Biochemist: The target is a DUF4160 domain-containing protein from Verrucomicrobiota.

Target sequence: MPVLSKFYGIVIRMVFTRAFAAHFHAIYGQCELMVGIAPLRVIQGDAPLRVQDMVLEWAAAHQRELLDDWIRCGSALPPLPIAPLQ

Starting minibinder sequence: DKVFKEMVELLKELVKVLKKKLSKKEVKHLEKALEGFENGEEEYKTTFAALVLRADDKKLAKILKKIIKVAKKSKRFEDAVAAFQFALDELQ

Structure prediction before any mutation:
């Protein structure tokens, strides 16, 4: 539910669950990607290659912040927003 | 599985060290992640590494190196290896 960042029509959201390793969701129109944080990779979903490239570039620059937000969510704390891709 | 038993023991050792560095909420999360690992849940692959980074103590590098060495013995742990390697690199 919480939105962590927005850029170029892409919305970054995080939902904590114990069933999965740390991940986030990138939403672009009707497309949705489920992206693992460590290792950084698309786990599920599809989107135009340029969107996938932007999401992975952004995530690589913010990988430690994404892991921190995952821990915050799992510890019943609100996640912090992350700077958008420049 | 021999590698699995070794991993349980090393993760328990890591928990002992991390408890001294983390908040109550983080310790509760850590303990649930260990329980989940023993019960086949996937969260542990990243939660231990992430909590190591929150503790931010270079002394943890030694135990991380041990964990990585054992985890590499089984393809089952390849994602956890990646997460622990990321944490190790960030600490150093």
């Amino acid at each position: 539910m919480p939105v962590l960042s927005k850029f170029y029509g892409i919305v970054i959201r995080m939902v904590f669950t114990r069933a999965f390793a740390a991940h986030f969701h990138a939403i672009y129109g009707q497309c949705e990607l489920m992206v693992g944080i460590a290792p950084l990779r698309v786990i599920q979903g599809d989107a135009p290659l340029r969107v996938q490239d932007m999401v992975l570039e952004w995530a690589a620059a913010h990988q430690r912040e994404l892991l921190d937000d995952w821990i915050r969510c799992g510890s019943a704390l609100p996640p912090l927003p992350i700077a958008p891709l420049q | 599985d021999k590698v699995f038993k070794e991993m349980v023991e090393l993760l328990k050792e890591l928990v002992k060290v991390l408890k001294k560095k983390l908040s109550k909420k983080e310790v509760k999360h850590l303990e649930k992640a260990l329980e989940g690992f023993e019960n086949g849940e996937e969260e542990y692959k990243t939660t231990f590494a992430a909590l190591v980074l929150r503790a931010d103590d270079k002394k943890l590098a030694k135990i991380l190196k041990k964990i990585i060495k054992v985890a590499k013995k089984s393809k089952r742990f390849e994602d956890a290896v990646a997460a622990f390697q990321f944490a190790l690199d960030e600490l150093q």

Structural biologist: All the structures and binding effects here come from computation, not measurement.

Biochemist: What does the first step, K25R+E43I+A50I, do?

Structural biologist: Computed binding goes far down, so the starting design stays. Binder Glu43 originally holds target Arg18 through a salt bridge and a backbone hydrogen bond, while Ala50 sits against target Leu67 and Ile71. Isoleucines remove that charge and may crowd both sites, but the variant has no reliable pose to inspect.

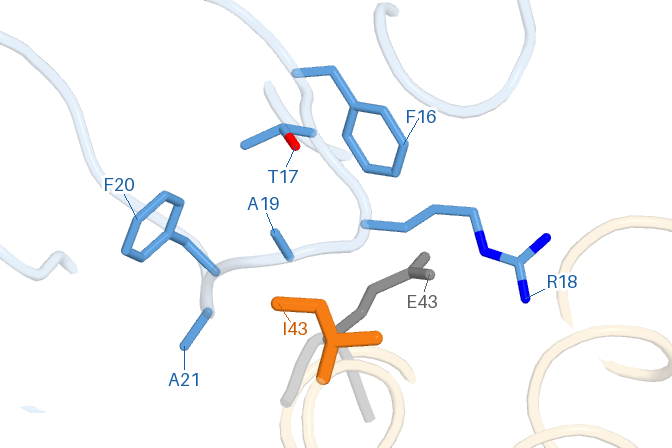
E43I near target Phe16 and Arg18, with the old side chain gray, the new one orange and target residues blue. Here and below, any dashes link polar atoms that lie close in one sampled model; only those that persist from model to model count as bonds in the text.

Biochemist: What about Y44E+T46S, in the binder's third helix?

Structural biologist: Predicted binding is about the same, and neither is kept. Glu44 gains a salt bridge to target Arg18, where tyrosine has no steady contact. Ser46 preserves the hydrogen bond to target Ala22's backbone but loses threonine's packing, so gains and losses may cancel.

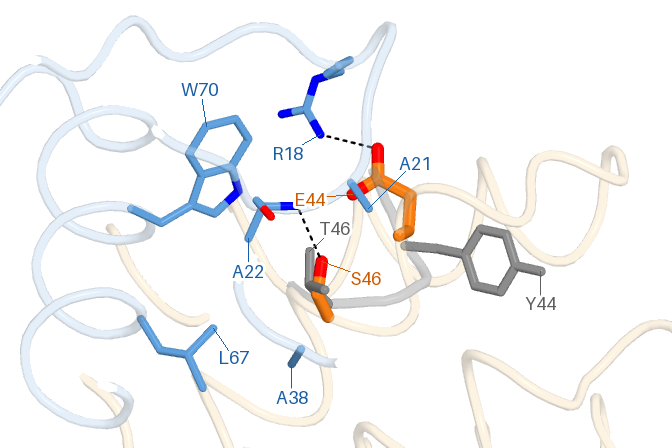
Y44E+T46S with target Arg18, Ala21, Ala22 and Ala38.

Biochemist: And K25L+K32Y+E43W?

Structural biologist: It is predicted to be very damaging. No dependable complex emerges, but binder positions 32 and 43 both adjoin target Arg18. Two bulky aromatics might crowd it, and Glu43's complementary charge is gone.

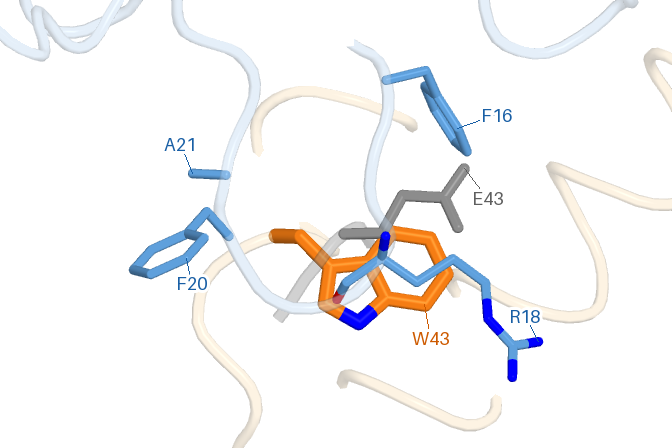
E43W beside target Phe16, Arg18 and Phe20.

Biochemist: How does E43Q+E90D fare?

Structural biologist: Predicted binding is weaker. Gln43 still touches target Arg18, but without the salt bridge or backbone hydrogen bond. The shorter Asp90 keeps its salt bridge to target Arg64, yet binder Asp56 and Phe86 lose their contacts with that arginine. Either substitution could be responsible.

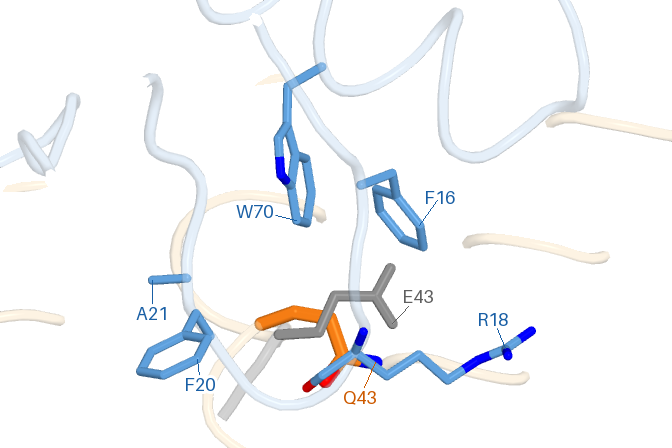
E43Q with target Phe16, Arg18 and Trp70.

Biochemist: What happens with E42P+K45A?

Structural biologist: The pair is predicted to be tolerated, with no gain, and is not carried forward. Pro42 gives up glutamate's packing against target Ala19 and Phe20, and binder Glu43 loses contacts too. New hydrogen bonds from binder His29 to the backbone of target Gly74 and Ser75 may compensate.

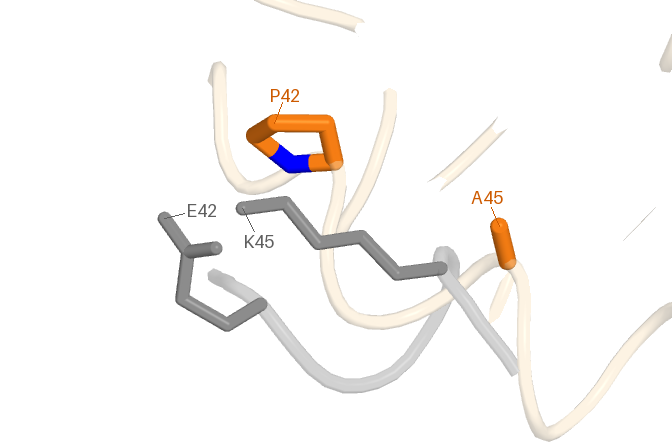
E42P+K45A, with the old binder laid onto the new pose and no target residue near enough to draw.

Biochemist: And E42D+F86Q?

Structural biologist: This is predicted to weaken binding greatly, leaving the binder's placement uncertain. Phe86, in the fifth helix, normally lies against target Gln63, Arg64 and Leu67. Polar glutamine may replace that broad ring poorly, though shortening binder Glu42 could also matter.

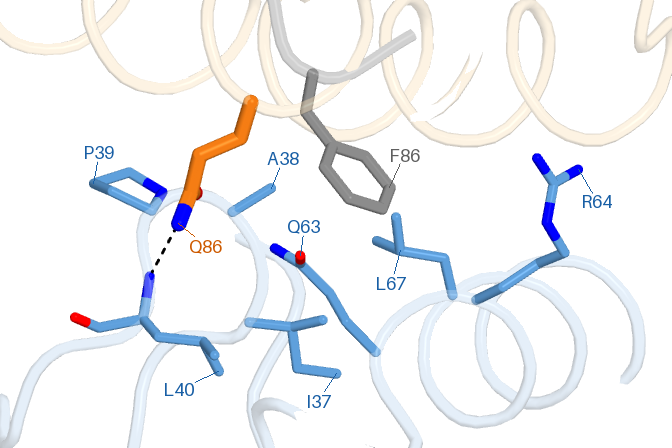
F86Q facing target Gln63, Arg64 and Leu67.

Biochemist: What does E43I+A83L give?

Structural biologist: Much weaker predicted binding, with no trustworthy pose. Isoleucine again removes an acid next to target Arg18. Binder Ala83 only grazes target Ala38, but there may still be too little room for leucine.

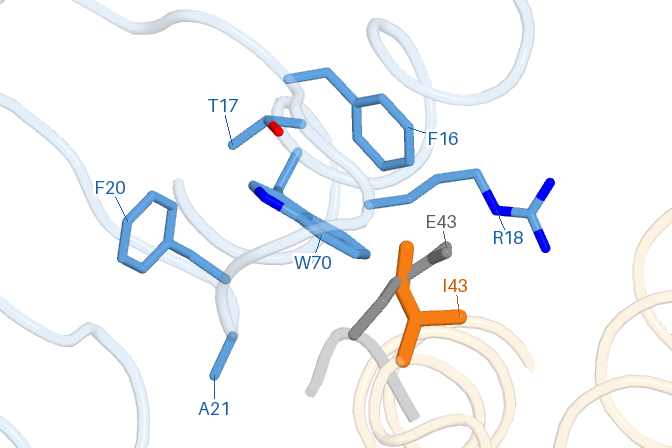
E43I among target Phe16, Arg18 and Trp70.

Biochemist: How about H29F+E43Q?

Structural biologist: Computed binding drops sharply. His29, in the second helix, rests against target Phe16, Ile71 and Gly74 and hydrogen-bonds to Ser75. Phenylalanine's larger ring cannot make that bond, and Gln43 lacks glutamate's charge, but without a credible complex the cause stays open.

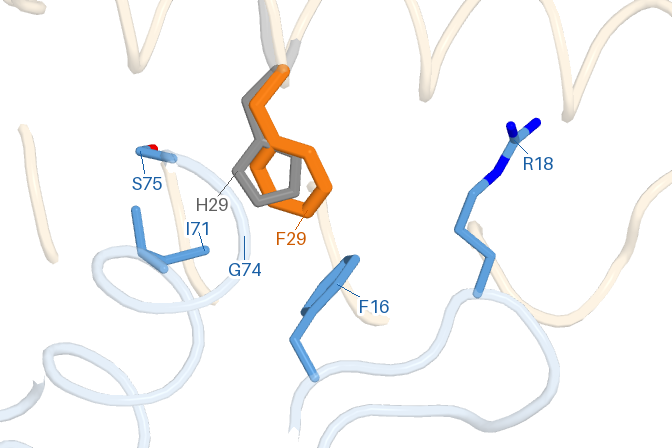
H29F near target Phe16, Ile71, Gly74 and Ser75.

Biochemist: What comes of K32Q+E42W?

Structural biologist: Predicted binding is far weaker, and the starting design remains the best so far. Glutamine removes a positive charge near target Arg18, which seems helpful in principle. Tryptophan may fit badly against target Ala19 and Phe20, although the pose is too uncertain to tell.

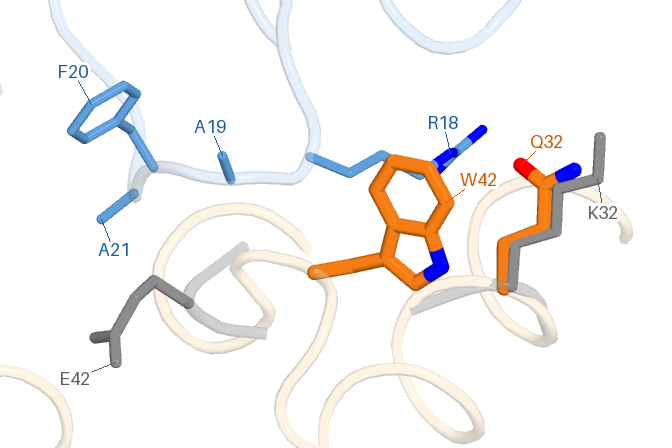
K32Q+E42W laid onto the earlier design's pose, with target Arg18, Ala19 and Phe20.

Biochemist: And K32E+E43Q+Y44E?

Structural biologist: Computed binding goes up, making this the best design so far. Where Lys32 puts a like charge beside target Arg18, Glu32 forms a salt bridge, as does Glu44. Gln43 gives up its own bridge but hydrogen-bonds to that arginine's backbone and lies against target Ala19, Phe20 and Ala21. Better charge matching plausibly outweighs the contacts lost at binder His29 and Glu42, though no single substitution can take the credit.

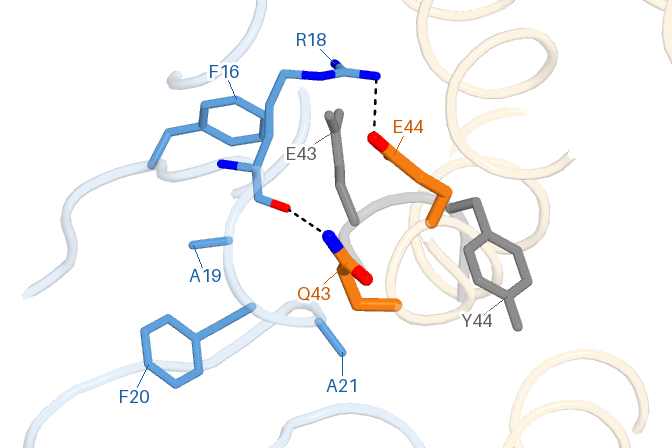
E43Q+Y44E with target Arg18, Ala19, Phe20 and Ala21.

Biochemist: With those three carried forward, what does H29V+T46S do?

Structural biologist: It is predicted to strengthen binding, and both join the best design so far. Compact Val29 keeps histidine's contacts with target Phe16 and Gly74. Ser46 retains the hydrogen bond to target Ala22's backbone and the contact with Ala38. Binder Thr47 gains a hydrogen bond to target Trp70, and binder Lys25 settles against target Ser75, although Gln43 loses its hydrogen bond. The smaller side chains may let the helices seat better.

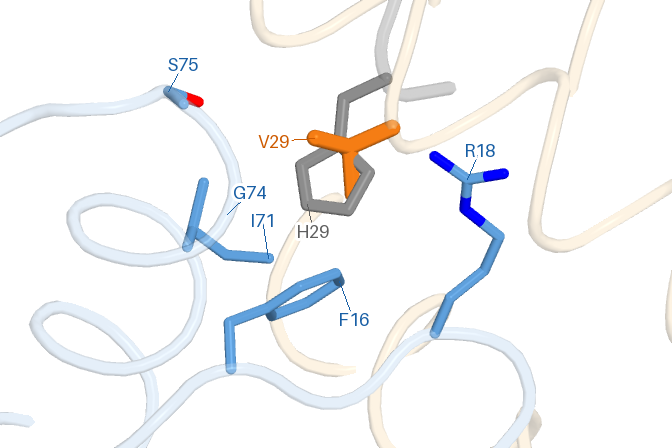
H29V beside target Phe16, Gly74 and Ser75.

Biochemist: From there, what about K25H+E41M+L51Y?

Structural biologist: Computed binding falls steeply, with no convincing pose. Binder Leu51 makes a hydrophobic contact with target Ile71, where tyrosine may be too large. Losing Lys25's contact with target Ser75, or changing the binder loop at position 41, could contribute.

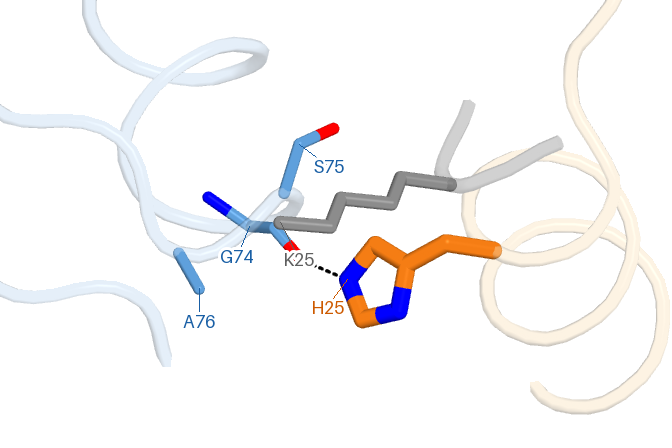
K25H near target Gly74, Ser75 and Ala76.

Biochemist: How does V29M+E32P compare?

Structural biologist: Predicted binding is weaker. Met29 adds a contact with target Ile71, but binder Ser46 loses target Ala38. Pro32 still touches target Arg18, yet it has no negative charge and may strain the second helix.

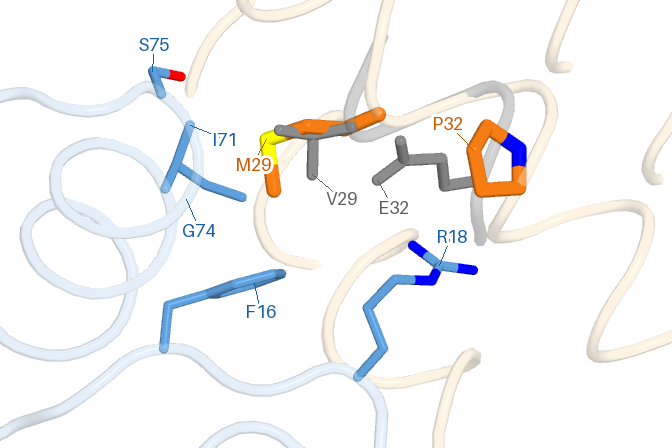
V29M+E32P with target Phe16, Arg18, Ile71 and Gly74.

Biochemist: And V29A+E90D?

Structural biologist: That step is predicted to be severely damaging. Alanine may underfill the space by target Phe16 and Gly74, and aspartate has less reach toward target Arg64. Both steps containing E90D lose ground, but neither isolates it, and this one yields no reliable structure.

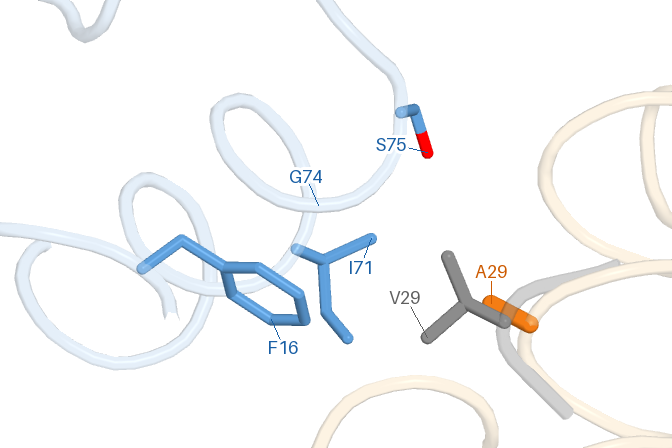
V29A facing target Phe16, Ile71 and Gly74.

Biochemist: What is the effect of Q43E+S46K?

Structural biologist: Computed binding goes down heavily, and the binder finds no clear placement. Ser46 sits right against the backbone of target Ala22, where a long, charged lysine probably cannot fit. Glu43 is accommodated in the starting design, but here it might repel binder Glu32 and Glu44.

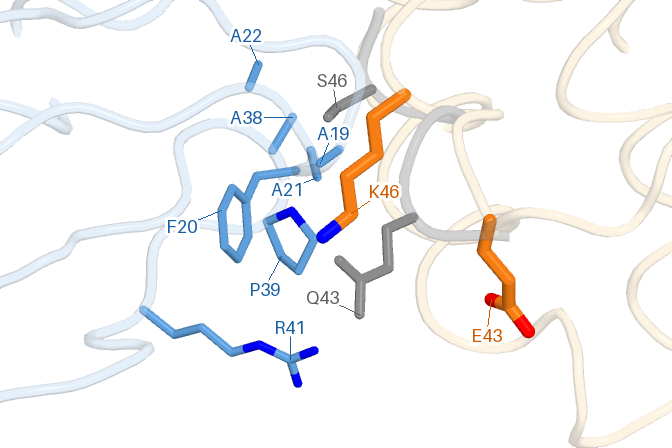
Q43E+S46K with target Phe20, Ala22 and Ala38.

Biochemist: What about E32K+E44Y+A50G?

Structural biologist: It is predicted to weaken binding. The two reversions remove negative charge around target Arg18, although Tyr44 picks up target Ala19. Gly50 loses most of alanine's contact with target Leu67 and Ile71, and glycine tends to destabilize helices. Both charge and packing could be involved.

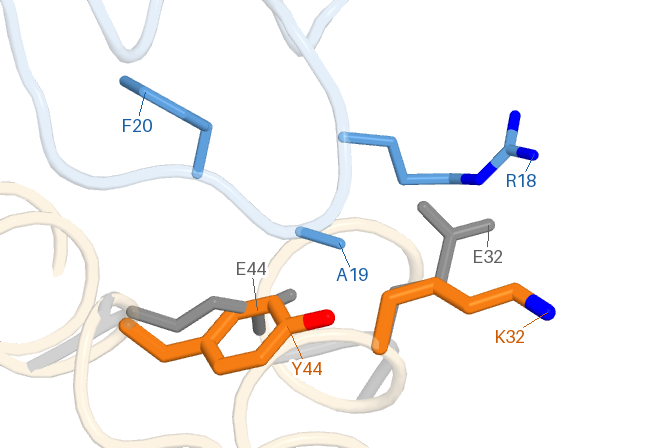
E32K+E44Y near target Arg18, Ala19 and Phe20.

Biochemist: And V29F+E44Y?

Structural biologist: Predicted binding is much weaker. Phe29 touches more of the target, adding Arg18 and Ile71, but binder Ser46 loses target Ala38 and binder Thr47 loses its hydrogen bond to target Trp70. The ring may shift how the binder sits, while Tyr44 removes an acid near the arginine.

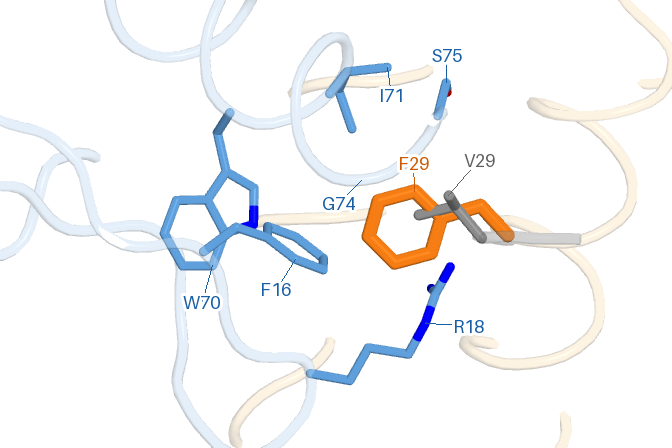
V29F among target Phe16, Arg18, Trp70 and Ile71.

Biochemist: How does E32M+D79N+E90V turn out?

Structural biologist: Computed binding goes far down. Asn79 still touches target Pro39 but loses the salt bridge to Arg41. Val90 touches target Arg64 without glutamate's bridge, and Met32 leaves a neutral group beside target Arg18. Packing persists at each site, which suggests that the lost charges matter.

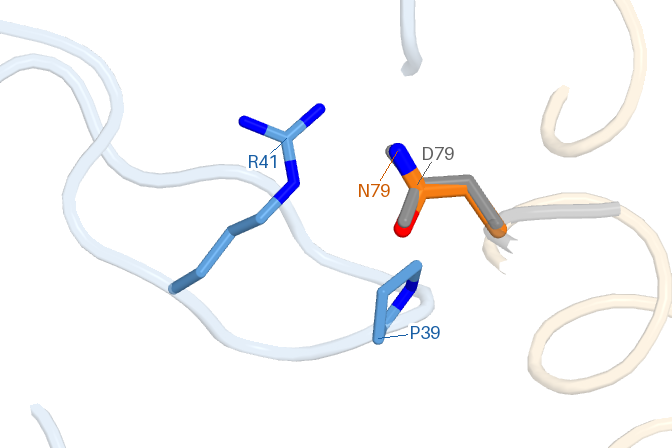
D79N beside target Pro39 and Arg41.

Biochemist: What does E32Y+A50V+D56E do?

Structural biologist: It is predicted to be highly damaging, with no dependable pose to explain why. Valine may crowd target Leu67 and Ile71, tyrosine removes the acid by target Arg18, and lengthening Asp56 could disturb its salt bridge to target Arg64.

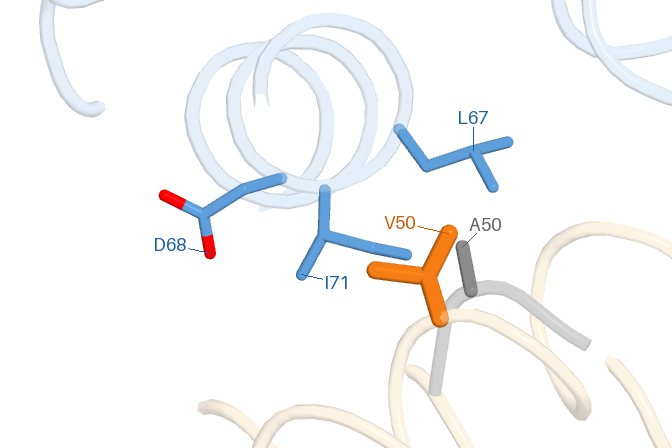
A50V facing target Leu67, Asp68 and Ile71.

Biochemist: Which design is best overall?

Structural biologist: The one carrying H29V+K32E+E43Q+Y44E+T46S, whose predicted binding is far stronger than the starting design's and whose interface is modelled with confidence.

Final sequence: DKVFKEMVELLKELVKVLKKKLSKKEVKVLEEALEGFENGEEQEKSTFAALVLRADDKKLAKILKKIIKVAKKSKRFEDAVAAFQFALDELQ

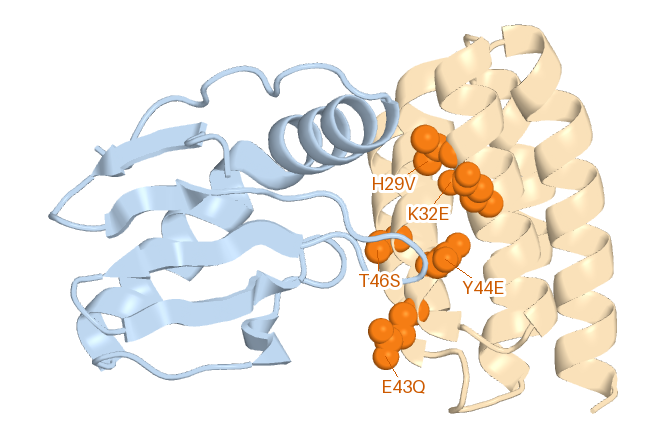
The whole final complex, with the target pale blue, the binder pale orange and side chains that differ from the start as orange spheres.

Biochemist: So what does this target want from a binder?

Structural biologist: The predictions favor acids facing its arginines: binder Asp79 at target Arg41, Asp56 and Glu90 at target Arg64, and Glu32 and Glu44 near target Arg18. That last pair shows no salt bridges in the final model, so its contribution may be broadly electrostatic. Binder Arg54 supplies the opposite charge for target Asp68.

They also favor closely fitted hydrophobic side chains: binder Ala50, Leu51 and Phe86 over the target's Leu67 and Ile71 patch, and a compact Val29 against target Phe16 and Gly74. Small hydroxyl-bearing residues suit binder positions 46 and 47, bonding to the target's Ala22 backbone and Trp70. Binder Gln43 lies against target Phe20, but features in a gain only alongside acids at 32 and 44.

The predictions disfavor stripping the acids or shortening Glu90. They also argue against phenylalanine or alanine at binder position 29, large hydrophobics at 43, lysine at 46, and either enlarging or shrinking Ala50. Because every step combines substitutions, these preferences for individual positions remain inferences.